# Swapping side chains on a minibinder for an archaeal SCP2 protein

The target is an SCP2 sterol-binding domain-containing protein from a Candidatus Helarchaeota archaeon: MDEIKGLVDRIYTDSNLKAEVASWIDKYDGKIIEFQIGESSISVILTKERWKLIEDSYPSPDVTFISSKEVFTDLIKGSLKISQGLKGEKLQVYGNFHDLKEFFEIIKKGR

The starting design is a 92-residue minibinder: DIDDEIDRLEREWDRRYDLLVENNKRIQERIEARATTPQQQRLARELERQIFGSDPDPNSPFKPIDPNNPEEFDPAASEAALDIAEAAIDAA

Modelled complex:
């Protein structure tokens, strides 16, 4: 939870990473990623100017990511690839998979 | 040999996964390029949600592209969905 907040805050503090988010969002008002990690649901709302975290589900997210806390931590650290997690059935993705990949790639750059 | 068969199935999974990833990137690029007005952009977002399954609609003509099961990915169905989406965007 706090790990996601810290990572996203670094992205929006770094002008280059913030520009990458803006390029990814492109013509949309924003992107919404729902994370169901363990028994918790959080939603990260990303716009070109700012971000917001809601400690709950969101009605129509662009993508929903589902995993255990361990799997999520391994993905953030880079010791597990999304493809490996999917193949091993350690995570599930519903919705726009490209948005999830973009988010994790930018997160990795801000580590 | 069971180990050889597992290796073959994993390579097939990887190949289908790579096709799905490239397909989804292409769809998003094509749809975004077609949607130039605000109205078209709102429709494009709705169509992407249906095509990628983030907002499933039982009345939708689209079968969602499912990254959890890449072995079921159907490129021909995906191209048909893209054609429908582009035509709908053009009409808006």

The site on the target includes the helical residues Ser83, Leu86, Lys87, Phe97 and His98, a strand and loop running from Gln92 to Asn96, and loops carrying Tyr28 and Ser60 to Asp62. The binder faces it with two helices and a loop. All structures here, and all judgments of whether a swap strengthens, weakens or preserves binding, are computed rather than measured.

## Leucine in place of Tyr17

Tyr17, on the binder's first helix, rests against the target's Ser83 and Phe97. With leucine there, the variant is predicted to bind more tightly and becomes the working design. Leu17 keeps both contacts and adds the target's Leu86, so a compact hydrocarbon probably suits this greasy patch. The binder's Asn24 also gains a hydrogen bond to target Asn96.

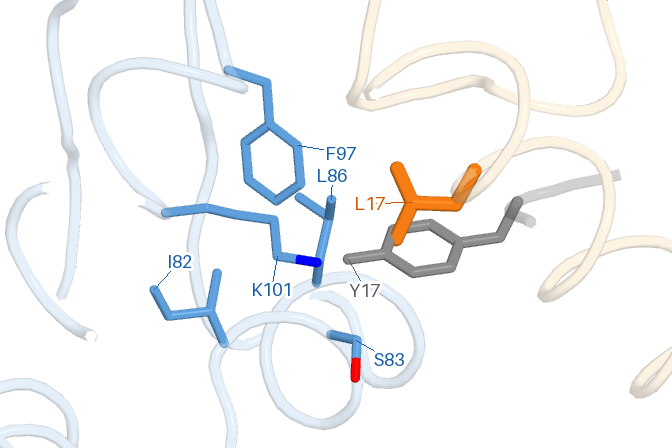
Leucine (orange) in place of Tyr17 (gray), with target residues including Ser83, Leu86 and Phe97 in blue. Only one of the repeated predictions is pictured each time, with dashes for its possible hydrogen bonds; a bond that most other predictions lack is treated as absent in the text.

## Threonine in place of Leu17

Threonine now replaces the leucine lying against the target's Ser83, Leu86 and Phe97. Predicted binding is far weaker, and leucine stays. No reliable bound arrangement emerges, perhaps because threonine is too short and polar for the patch.

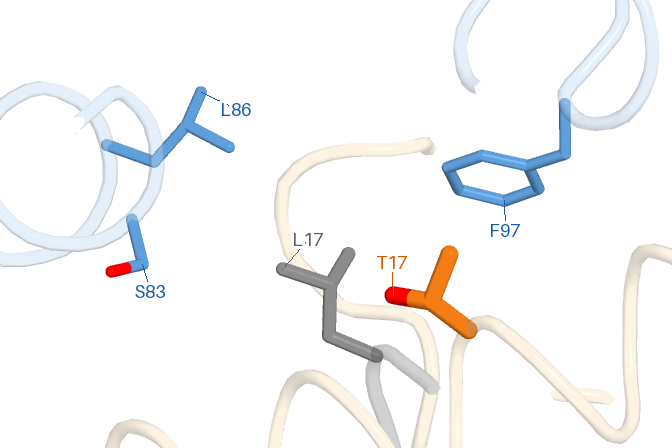
Threonine in place of Leu17, beside target Ser83, Leu86 and Phe97.

## Phenylalanine in place of Gln28

Farther along the first helix, Gln28 hydrogen-bonds to the target's Lys31 and Asn96. The phenylalanine variant is predicted to bind much more weakly and is dropped. Its position on the target is uncertain, but a bulky ring cannot supply an amide's hydrogen bonds, which may explain the loss.

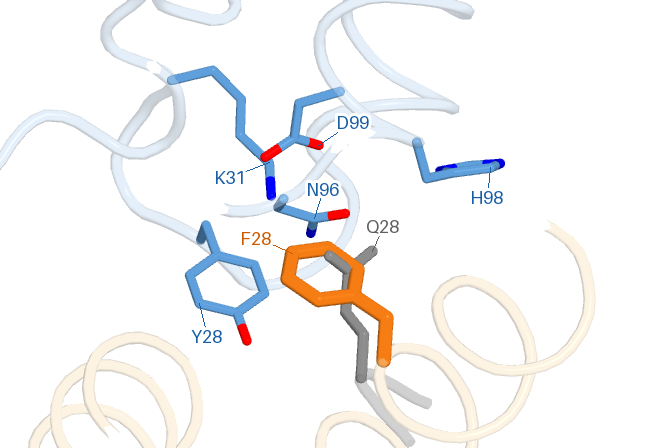
Phenylalanine in place of Gln28, near target Tyr28, Lys31 and Asn96.

## Alanine in place of Ser54

Ser54, in the binder's loop, hydrogen-bonds to the backbone of target Pro61. Alanine tightens predicted binding and joins the working design. It only grazes the target, but the binder's Arg49 now bonds to the backbone of target Ser60 and Pro61. Removing the hydroxyl may free that backbone for a better partner.

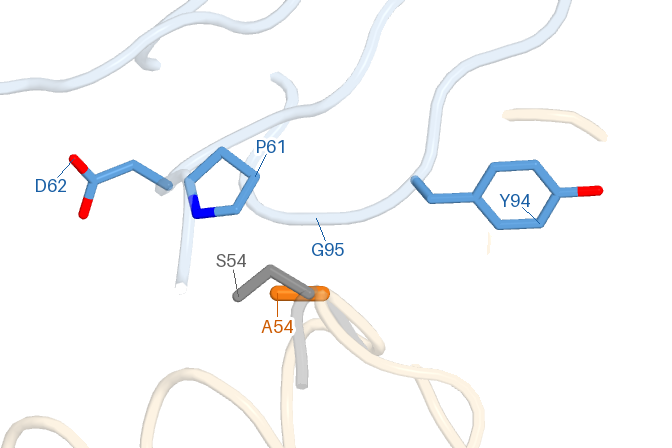
Alanine in place of Ser54, with target Pro61, Asp62, Tyr94 and Gly95.

## Asparagine in place of Gln28

The binder's Gln28 currently touches target Tyr28 while bonding to Lys31 and Asn96. Shortening it to asparagine leaves predicted binding essentially unchanged, so glutamine remains. The new amide bonds to target Tyr28 and Asn96, apparently an even trade.

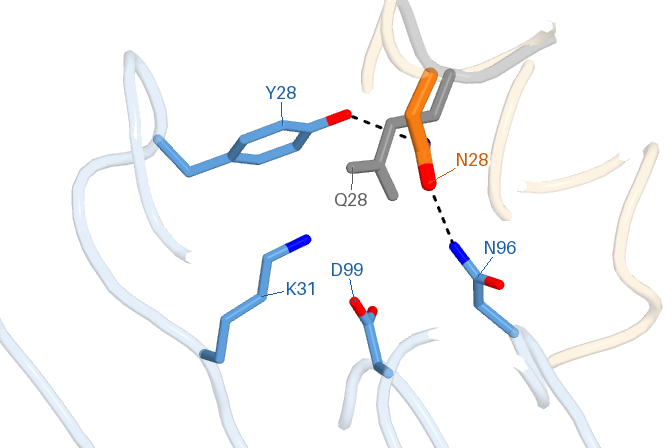
Asparagine in place of Gln28, near target Tyr28, Lys31 and Asn96.

## Isoleucine in place of Asp66

The binder's loop residue Asp66 has no lasting contact with the target. With isoleucine, the variant is predicted to bind far more weakly and is set aside. Ile66 brushes target Val93, and the binder's Asn24 loses its bond to Asn96. The contacts explain little here; aspartate may help shape the loop.

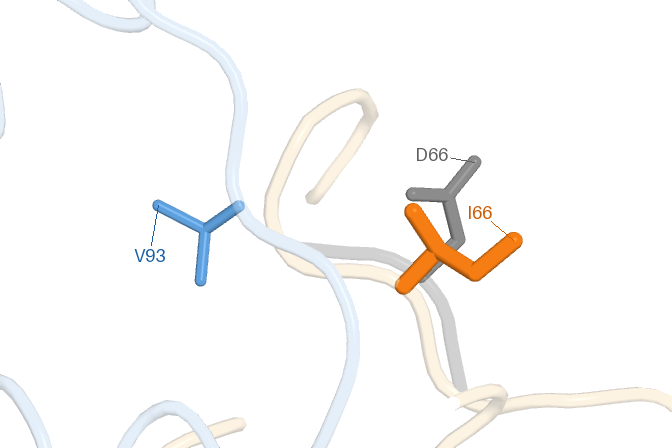
Isoleucine in place of Asp66, near target Val93.

## Serine in place of Asn68

Asn68, also in the loop, leans on the target's Gln92 and hydrogen-bonds to the backbone of Val93. Serine weakens predicted binding sharply, so asparagine stays. Ser68 makes neither contact and just skims target Leu86, suggesting that it is too short to hold the strand.

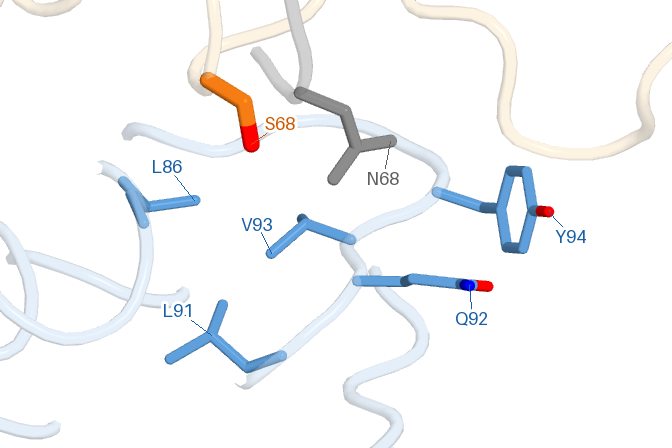
Serine in place of Asn68, with target Leu86, Gln92 and Val93.

## Arginine in place of Glu10, tyrosine in place of Asp66

This variant puts arginine at Glu10, a first-helix residue that scarcely reaches target Lys87, and tyrosine at Asp66, which has no regular target partner. It is predicted to bind much more weakly, and neither swap is kept. No dependable complex is modelled. Losing Asp66 is a plausible cause, given the isoleucine result, but arginine could also repel Lys87.

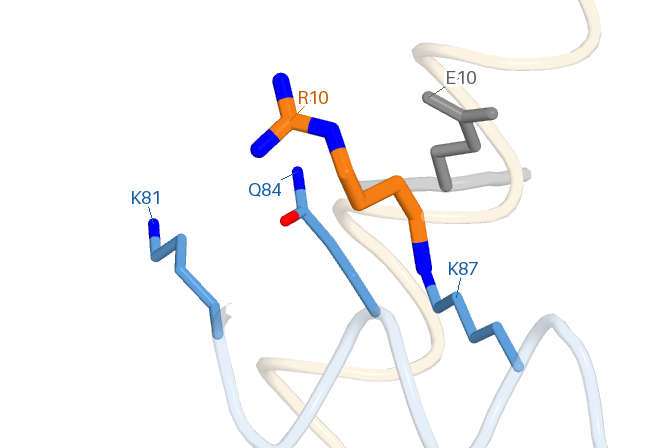
Arginine in place of Glu10, with target Lys81, Gln84 and Lys87.

## Histidine in place of Trp13, asparagine in place of Gln28

Histidine replaces the first helix's Trp13, which lies against target Leu86 and Lys87, while asparagine replaces Gln28, the partner of target Tyr28, Lys31 and Asn96. The variant is predicted to bind more tightly, and both swaps enter the working design.

His13 touches target Ser83 as well as Leu86 and Lys87, and Asn28 bonds to Tyr28 and Asn96. The binder's Leu20 and Glu48 settle against target Phe97 and Tyr28 respectively, although its Asp14 loses a salt bridge to Lys87. Since asparagine alone was neutral, the smaller ring at 13 probably helps, by itself or together with Asn28.

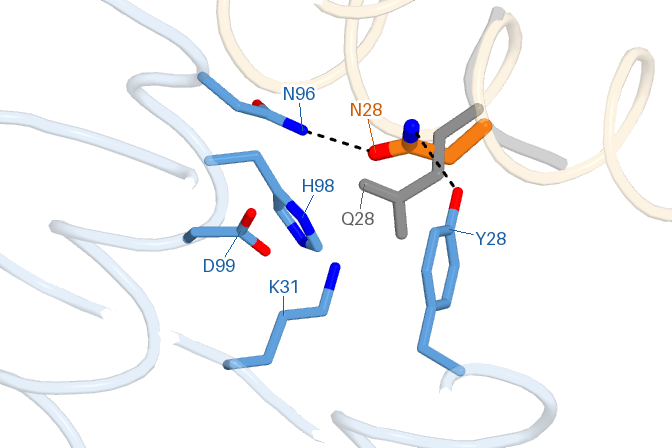
Asparagine in place of Gln28, among target Tyr28, Lys31, Asn96 and His98.

## Tyrosine in place of Leu17

Tyrosine returns to position 17, where leucine meets the target's Ser83, Leu86 and Phe97. Predicted binding falls steeply, and leucine is retained. The ring reaches target Ile82 but leaves Phe97, and the binder's His13 loses touch with Leu86. The larger side chain seems to disturb the fit of the helix.

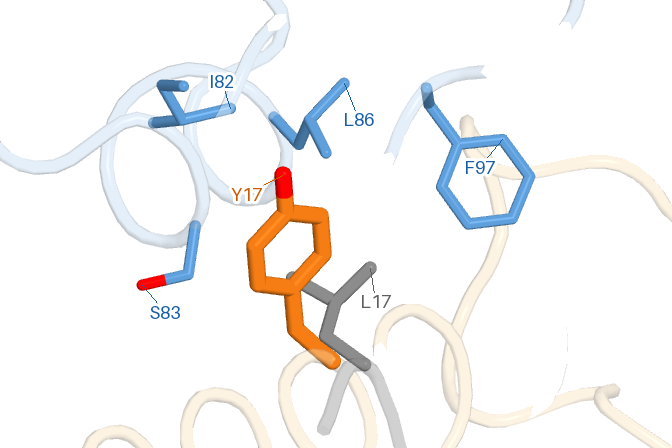
Tyrosine in place of Leu17, beside target Ile82, Ser83, Leu86 and Phe97.

## Methionine in place of Arg49

From the second helix, Arg49 touches target Ser60 and bonds to the backbone of Ser60 and Pro61. The methionine variant is predicted to bind more weakly, so arginine stays. Met49 still rests on Ser60, but its side chain cannot donate hydrogen bonds, the likely source of the loss.

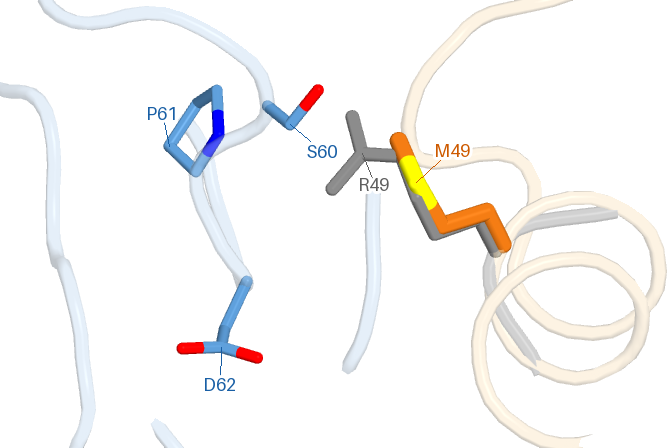
Methionine in place of Arg49, with target Ser60, Pro61 and Asp62.

## Isoleucine in place of Leu20

Leu20, on the first helix, sits against the target's Phe97. With isoleucine the design is predicted to bind more tightly, and the swap carries forward. Ile20 meets the same ring, while the binder's Asp18 loses a salt bridge to target Lys101. The different branching may fit better, though the contacts do not explain the gain.

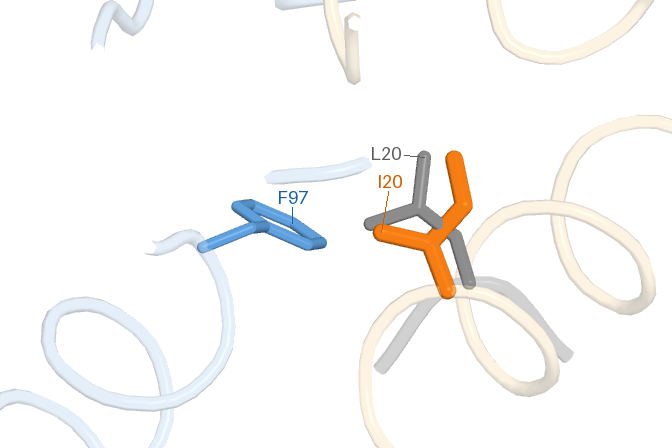
Isoleucine in place of Leu20, beside target Phe97.

## Histidine in place of Asn28

The binder's Asn28 nestles against target Tyr28 and hydrogen-bonds to both Tyr28 and Asn96. Histidine makes predicted binding far weaker and is discarded. It still touches Tyr28 but forms neither bond, and the binder's Asn24, Glu32 and Glu48 lose contacts with the same two target residues. As with phenylalanine, a ring probably fits this polar network poorly.

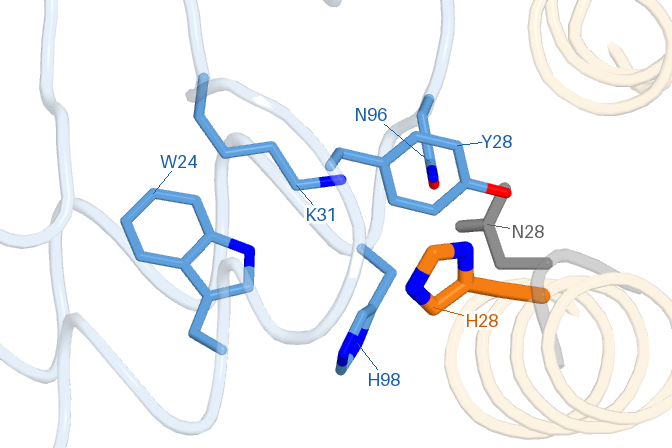
Histidine in place of Asn28, near target Tyr28, Lys31 and Asn96.

## Glycine in place of Phe52

Phe52, on the second helix, covers the target's Gly95 and Asn96 and shares a backbone hydrogen bond with Gly95. The glycine variant is predicted to bind much more weakly and goes no further. The backbone bond survives, but the packing disappears, and the binder's Leu17 and Ile20 part from target Phe97. The Phe52 ring appears to help seat both helices, and glycine may also loosen its own helix.

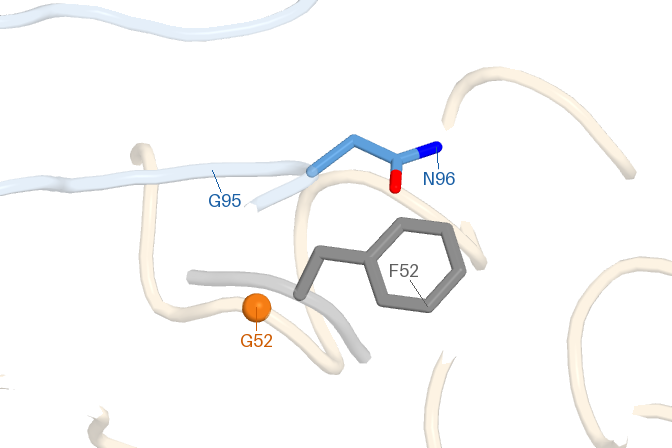
Glycine in place of Phe52, with target Gly95 and Asn96.

## Histidine in place of Asn24

Asn24 reaches from the first helix to hydrogen-bond with target Asn96. Histidine brings a large drop in predicted binding, leaving the working design as it was. His24 touches target Asn96 and Phe97 and bonds to the latter's backbone, but the binder's Phe52 loses its bond to Gly95. The extra bulk may push the two backbones apart.

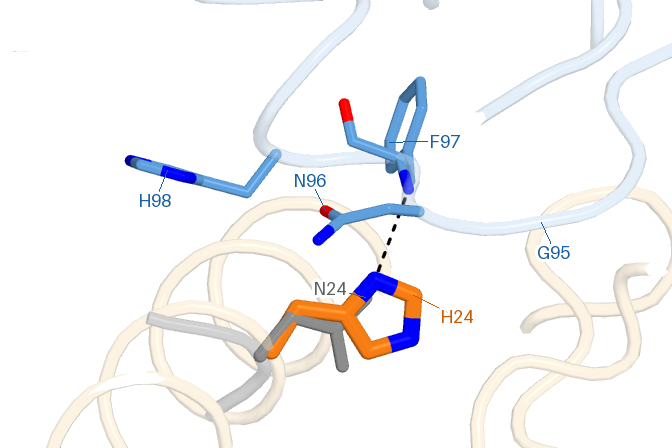
Histidine in place of Asn24, beside target Gly95, Asn96 and Phe97.

## Aspartate in place of Glu48

Glu48, on the second helix, lies against target Tyr28 and hydrogen-bonds to it. With aspartate, binding is predicted to be weaker, so glutamate remains. Asp48 keeps the bond, but both it and the binder's Asn28 lose their packing against the tyrosine. Glutamate's extra carbon likely allows a snugger fit.

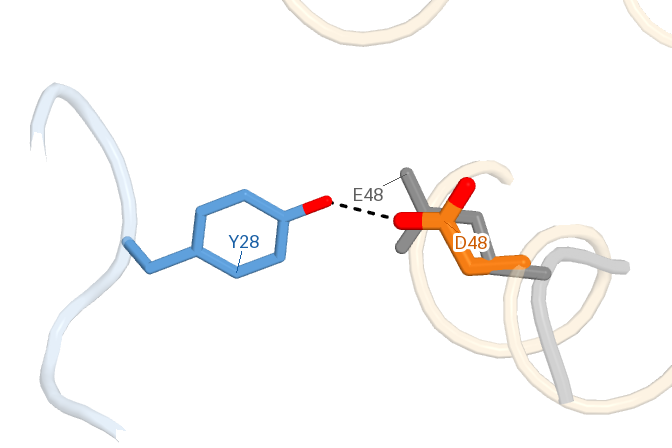
Aspartate in place of Glu48, beside target Tyr28.

## Leucine in place of Phe52, arginine in place of Asn68

Leucine replaces Phe52, which covers target Gly95 and Asn96, and arginine replaces Asn68, which holds target Gln92 and Val93. This variant is predicted to bind far more weakly, and neither swap is adopted. It cannot be placed on the target with confidence. Both positions were sensitive to other single swaps, so either change could be responsible.

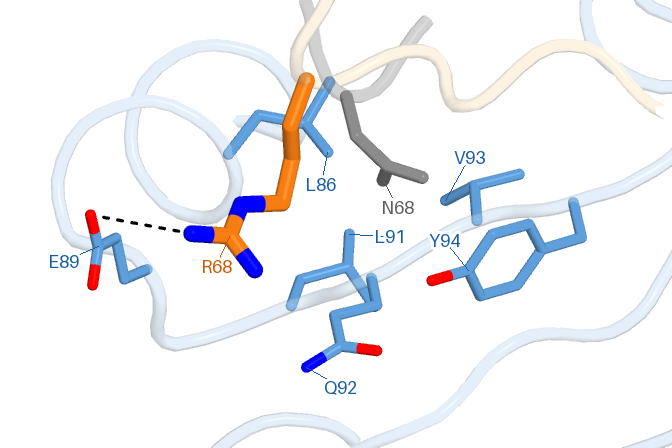
Arginine in place of Asn68, near target Gln92, Val93 and Tyr94.

## The resulting design

The best design overall is: DIDDEIDRLEREHDRRLDLIVENNKRINERIEARATTPQQQRLARELERQIFGADPDPNSPFKPIDPNNPEEFDPAASEAALDIAEAAIDAA

It carries histidine in place of Trp13, leucine in place of Tyr17, isoleucine in place of Leu20, asparagine in place of Gln28 and alanine in place of Ser54. It is predicted to bind far more tightly than the starting design, through a confidently modelled interface.

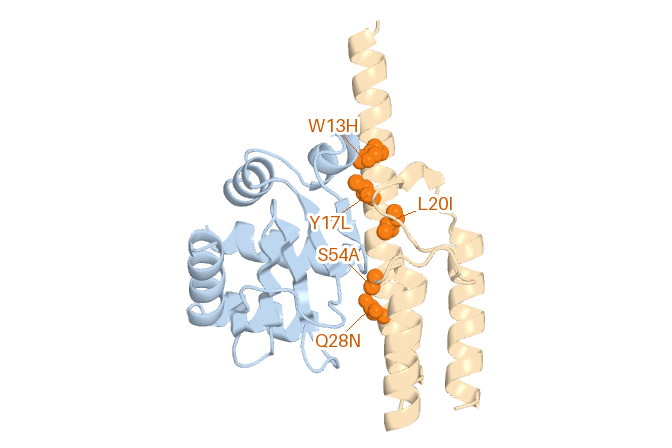
The whole final complex, with the target pale blue, the binder pale orange and side chains that differ from the start as orange spheres.

## What this target wants from a binder

Around the target's Leu86 and Phe97, the predictions favor medium-sized hydrocarbons: leucine at binder position 17 and isoleucine at 20. Histidine at 13 suits the neighboring Ser83 and Lys87, at least when paired with Asn28.

Around target Tyr28, Gly95 and Asn96, they favor asparagine at 24, an amide at 28, glutamate's reach at 48 and phenylalanine at 52. Exposed target backbone is best met by hydrogen-bonding side chains, Arg49 and Asn68, with a small alanine at 54.

The predictions argue against tyrosine or threonine at 17, rings at 24 or 28, methionine at 49, and trimming the side chains at 48, 52 or 68. They also favor keeping Asp66, even though it makes no steady contact with the target.